User: The target is a 4-fold beta flower domain-containing protein from Staphylococcus.

Target sequence: MNFYDRNGNATAYTEDNTHVYLFNGKAVVYFQCNKVYGFNGSHLGWFENGCIRDLKGKCVMFSSKASGGPIKPIKNKAPGKNIKEDMPIKKNRKQVKIKNIYHIAWSRLSGIDFLLQGV

Starting nanobody: EVQLVESGGGLVQPGRSLTLSCAASGFTVSTALMTWYRQAPGKQRELVAFIYREIIHYADSVKGRFTISRDNAKNSIYLQMNSLRPEDTALYYCAADDFPYYDGGNYGFYWGQGTQVTVSS

Reply: All structures and binding effects here are predictions, not measurements, and may be mistaken.

User: Numbering each chain sequentially, what does L33V/F99V/Y101L do to the nanobody?

Reply: L33 in CDR1 rests against target K26. In CDR3, F99 meets target I112, while Y101 has no steady partner. The design ranks worse than the start and cannot be placed reliably on the target. Smaller side chains may cost packing, but no single mutation can be blamed.

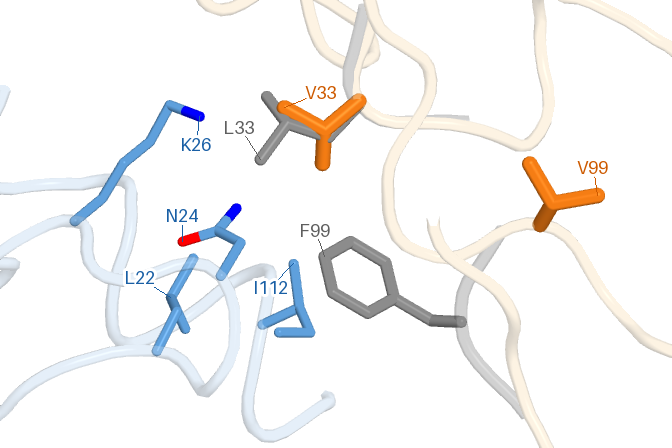
L33V and F99V laid onto the starting pose, with old side chains gray, new ones orange and target residues, including K26 and I112, blue. Throughout, dashed lines are the polar contacts of just the one model drawn; some don't hold up in repeat predictions, and the text doesn't count them.

User: What about F50L?

Reply: F50 in CDR2 lies against target K26, L116 and V119. Predicted affinity falls with leucine. The binding mode is uncertain, but leucine may be too small to span those three residues.

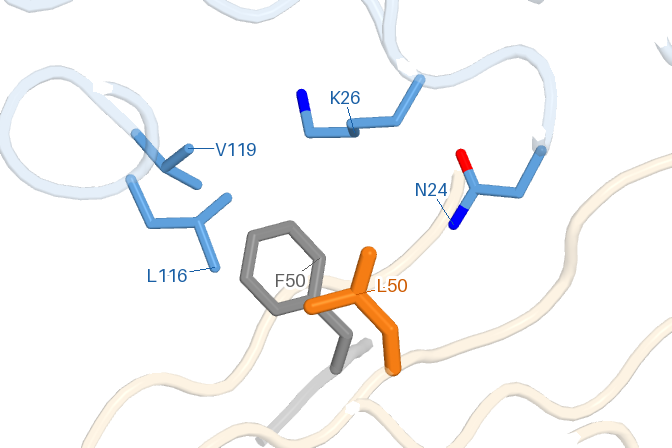
F50L beside target K26, L116 and V119.

User: And H57L?

Reply: H57 in CDR2 only grazes target V119. The calculation disfavors the mutation and gives no dependable pose. So faint an original contact does not explain the result.

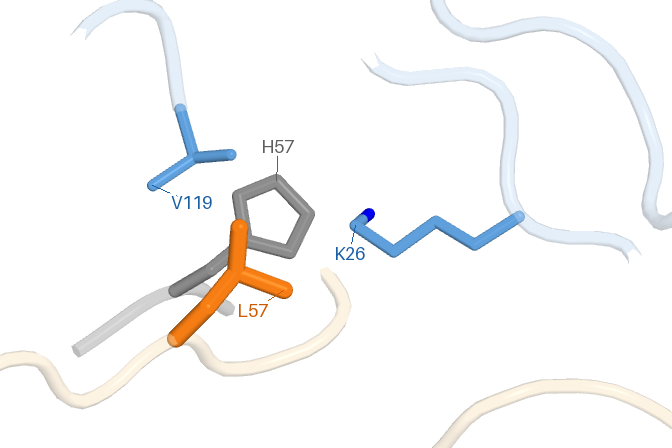
H57L with target K26 and V119.

User: How does Y52V fare?

Reply: Y52 in CDR2 covers target I112 and L116 and hydrogen-bonds to D113. Valine is predicted to destabilize the complex. Its contacts are unresolved, though it probably lacks the reach to cover this helical patch.

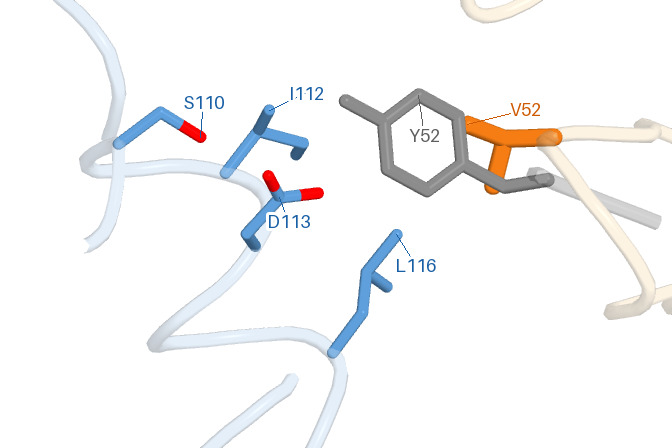
Y52V near target I112, D113 and L116.

User: What happens with F50Y?

Reply: This adds a hydroxyl to the ring that meets target K26, L116 and V119. The design ranks worse, with no clear placement. Since leucine is also disfavored, the site may need both the size and the nonpolar edge of phenylalanine.

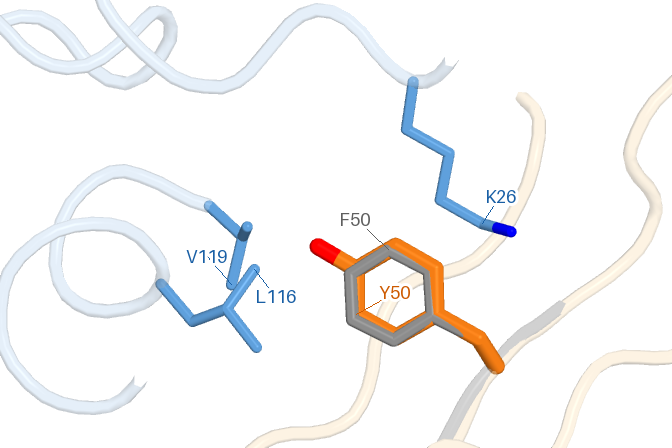
F50Y laid onto the starting pose beside target K26, L116 and V119.

User: What about I55V?

Reply: I55 in CDR2 leans on target L116. Predicted affinity rises, and this design becomes the baseline. The nanobody adopts a different pose, with V55 just brushing target L116 and V119. The shorter side chain may permit that rearrangement, as its own contacts hardly account for the gain.

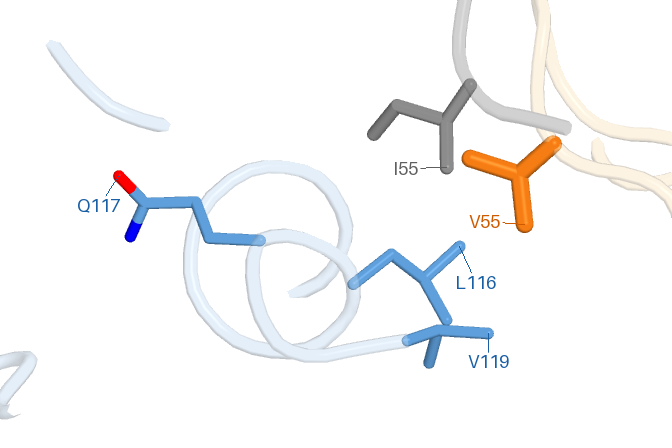
I55V with target L116, Q117 and V119.

User: With V55 kept, what does H57D/F99L/Y107L do?

Reply: In the new pose, H57 contacts target K26 and hydrogen-bonds to E85, and F99 meets target N9 and T11. Y107 in CDR3 lies against target N9 and N76 and bonds to the K77 backbone. The design ranks far worse and has no reliable pose. Aspartate could repel target E85, and leucine cannot replace the hydrogen bond of Y107, but the effects are not separable.

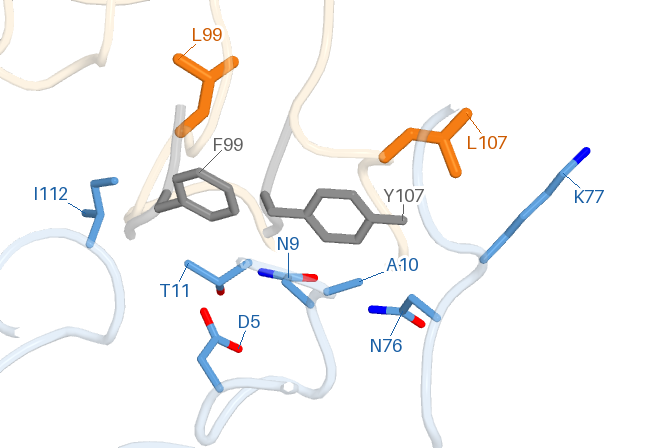
Y107L and F99L laid onto the baseline pose near target N9, T11, N76 and K77.

User: And F99Y/G105Y/Y107R?

Reply: F99 and Y107 both contact target N9, along with the partners just described, and G105 in the same loop skims target N7. The calculation strongly disfavors the combination, leaving its placement unclear. Added bulk, lost glycine flexibility or the new positive charge could each contribute.

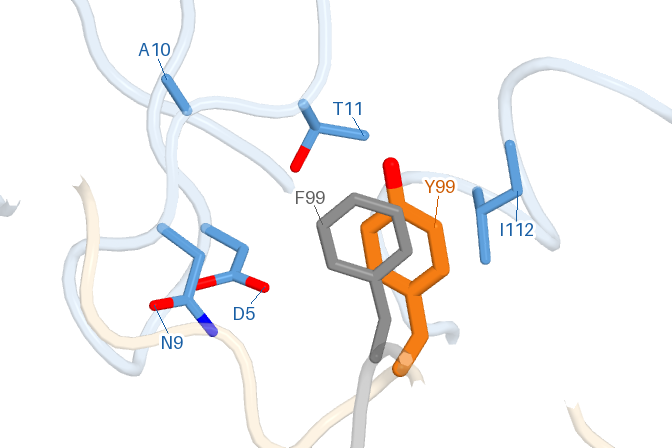
F99Y laid onto the baseline pose near target N9 and T11.

User: How does D98N compare?

Reply: D98 in CDR3 has no lasting contact with the target. The mutation is predicted to stabilize the complex and joins I55V in the baseline. N98 has no steady partner either, so contacts offer no explanation. Removing the charge might influence the loop's shape.

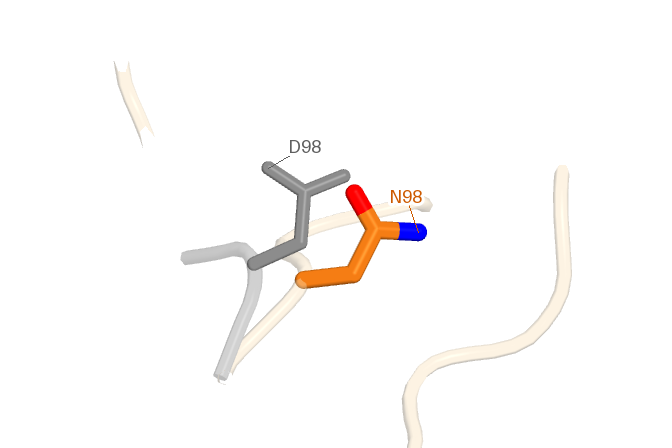
D98N, with no target residue close enough to draw.

User: What does Y107K do?

Reply: In this baseline, Y107 makes only glancing contact with target N9. Predicted affinity falls sharply, and no trustworthy pose emerges. Losing that contact seems too little to explain it; a positive charge may be unwelcome near this lysine-rich target.

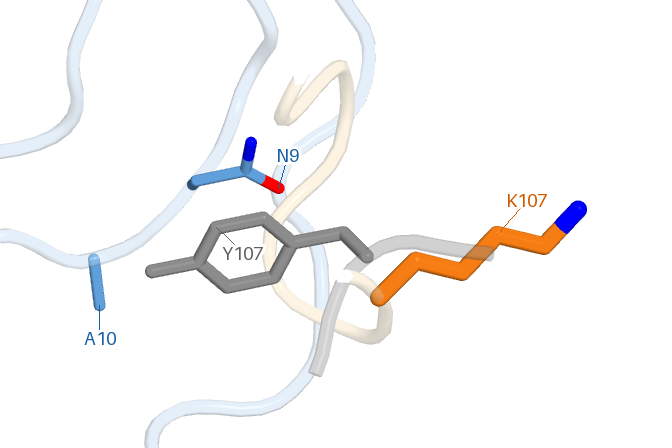
Y107K laid onto the baseline pose beside target N9 and A10.

User: What about D97W/F99L/Y101S?

Reply: Within CDR3, D97 now has no steady partner, F99 grazes target D5 and N9, and Y101 rests on target N7. The design ranks better, and all three mutations enter the baseline.

W97 nestles against target T11, L22 and F23, L99 meets target I112, and S101 forms a backbone hydrogen bond with target N7. Elsewhere, binder Y37 and Y107 gain hydrogen bonds to the backbones of target N24 and A10, respectively. Y107 also reaches target P79, while Y52 loses its hydrogen bond and packing with target D113. Covering nonpolar surface with tryptophan plausibly helps, although no design isolates it.

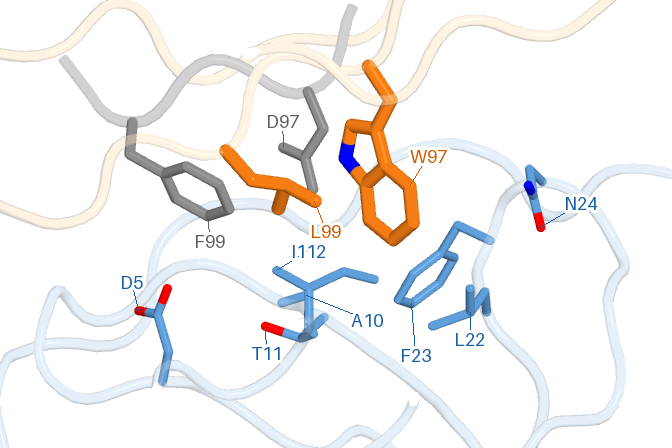
D97W and F99L with target T11, L22, F23 and I112.

User: On that background, how does N106P fare?

Reply: N106 in CDR3 makes no consistent target contact. The ranking is about the same, so the baseline stays. Proline also finds no partner, although binder L33 gains contact with target N24. The loop seems to tolerate stiffening here.

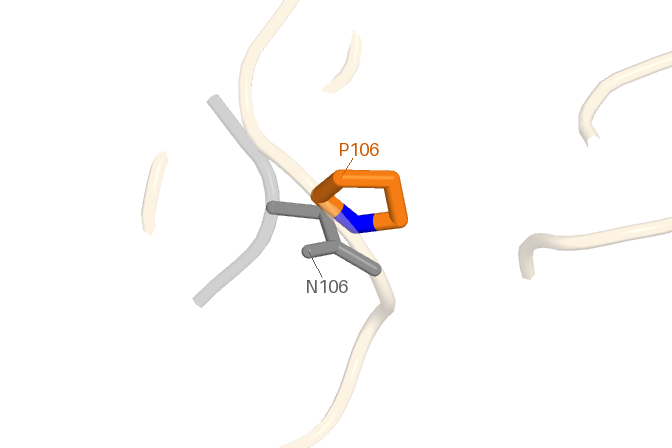
N106P, with no target residue near enough to show.

User: And F50L/Y52L/Y102R?

Reply: F50 contacts target K26 and L116, Y52 covers target I112 and L116, and Y102 in CDR3 brushes target N7. The combination is predicted to destabilize the complex greatly. L52 keeps both partners, but L50 loses L116 and R102 has no steady contact. Binder H57 switches its hydrogen bond from target E85 to K26, and framework Y37 and L47 lose packing with target N82 and N24, respectively. Shrinking both aromatics may unsettle the wider interface, though the arginine could also matter.

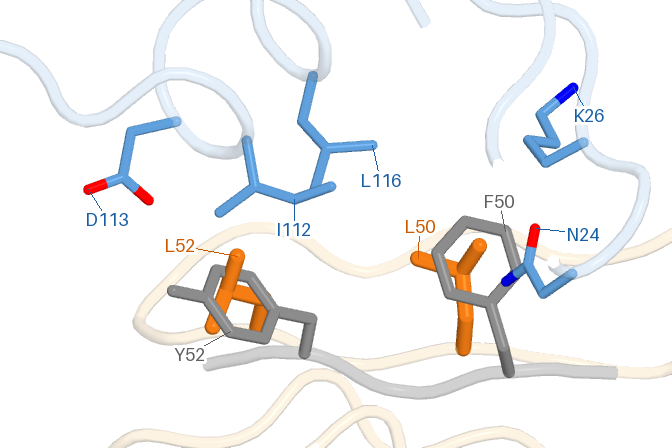
Y52L and F50L beside target K26, I112 and L116.

User: What does S101Y do?

Reply: S101 has the backbone hydrogen bond with target N7. Predicted affinity is essentially unchanged, and serine is retained. The restored tyrosine has no steady contact, suggesting that neither serine nor that bond is crucial.

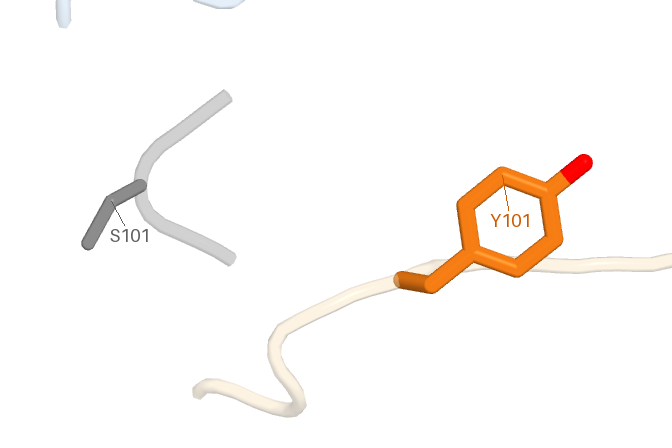
S101Y, with the old binder laid onto the new pose and no target residue close enough to draw.

User: How about Y107Q?

Reply: Y107 now lies against target N9 and P79 and bonds to the A10 backbone. The calculation has no clear preference, so tyrosine stays. Q107 keeps only N9. Binder R53 gains packing with target D113, and N98 replaces L99 against target I112, shifts that may offset the loss.

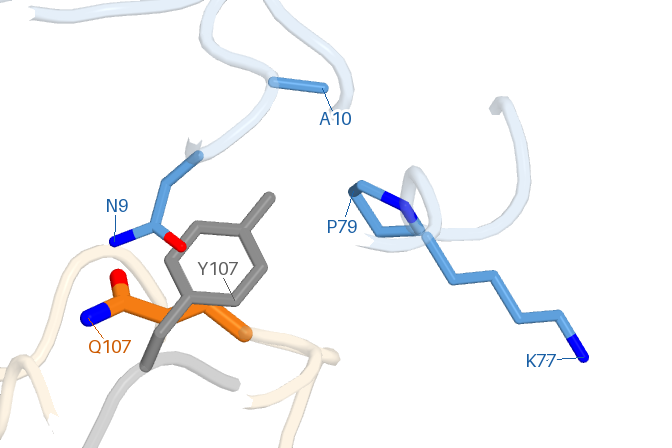
Y107Q near target N9, A10 and P79.

User: What happens with F109R?

Reply: F109 in CDR3 sits against target N24 and P79. This design ranks far worse than the baseline. R109 contacts target F23 and P79, while binder Y107 loses P79 and R53 gains packing with target D113. A charged group is probably a poor substitute for a ring among these nonpolar neighbors.

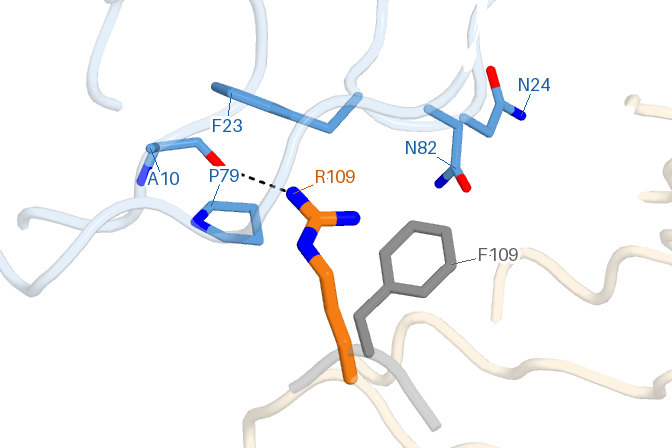
F109R with target F23, N24 and P79.

User: And R53N/H57K/S101N?

Reply: R53 in CDR2 forms a salt bridge with target D113, H57 contacts target K26 and bonds to E85, and S101 has its backbone bond with target N7. Predicted affinity drops steeply. N53 and N101 merely graze their old partners, K57 turns to target V119 and bonds to its backbone, and Y107 loses target P79. Giving up the links to D113 and E85 is a likely cause, but the individual costs are unknown.

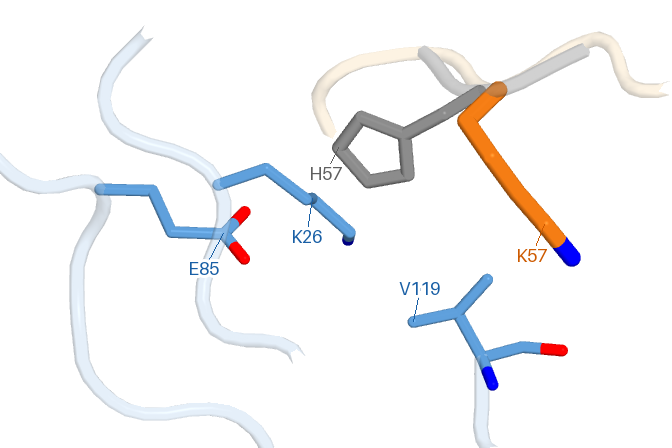
H57K with target K26, E85 and V119.

User: What does Y107T do?

Reply: It removes the tyrosine that engages target N9, A10 and P79. The design ranks about level with the baseline and is not kept. T107 lightly touches target N9, K77 and P79, and binder R53, N98 and L99 shift contacts as they do with glutamine. The ring appears dispensable here. Lysine's large penalty may reflect either its charge or the earlier background.

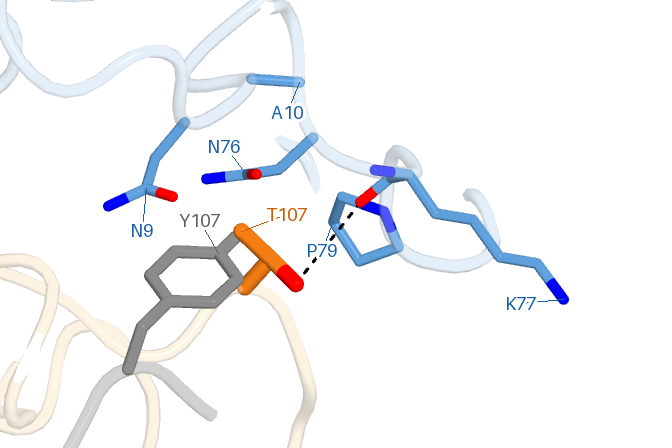
Y107T near target N9, K77 and P79, with the old binder laid onto the new pose.

User: Which design ranks best overall?

Reply: The one carrying I55V/D97W/D98N/F99L/Y101S. It ranks far better than the start, and its interface is predicted with confidence.

Its sequence: EVQLVESGGGLVQPGRSLTLSCAASGFTVSTALMTWYRQAPGKQRELVAFIYREVIHYADSVKGRFTISRDNAKNSIYLQMNSLRPEDTALYYCAAWNLPSYDGGNYGFYWGQGTQVTVSS

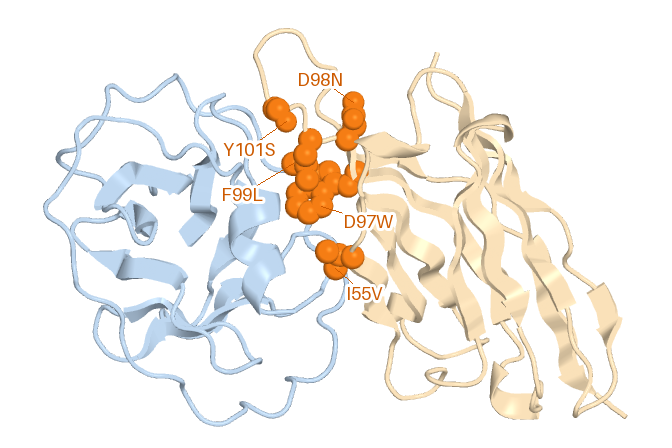
The whole final complex, with the target pale blue, the binder pale orange and side chains that differ from the start as orange spheres.

User: What does this target want from a binder?

Reply: The predictions favor nonpolar packing bordered by matched polar contacts. In CDR2, that means phenylalanine at 50 against target K26 and L116, tyrosine at 52 over target I112 and L116, and a compact valine at 55. R53 and H57 pair with the target's acidic D113 and E85, though the evidence for those pairings comes from combined mutations.

In CDR3, the calculation favors phenylalanine at 109 against target N24 and P79, and neutral asparagine over aspartate at 98. Tryptophan at 97 on target T11, L22 and F23 and leucine at 99 on target I112 are favored as part of a set. Framework residues, including Y37 and R45, add modelled contacts with target N24 and N82, but their importance is untested.

Binder positions 101, 106 and 107 tolerate the neutral replacements tried singly in the best design. The predictions argue against shrinking the CDR2 aromatics, adding a hydroxyl at 50, replacing H57, or placing a positive charge at 109 and probably at 107.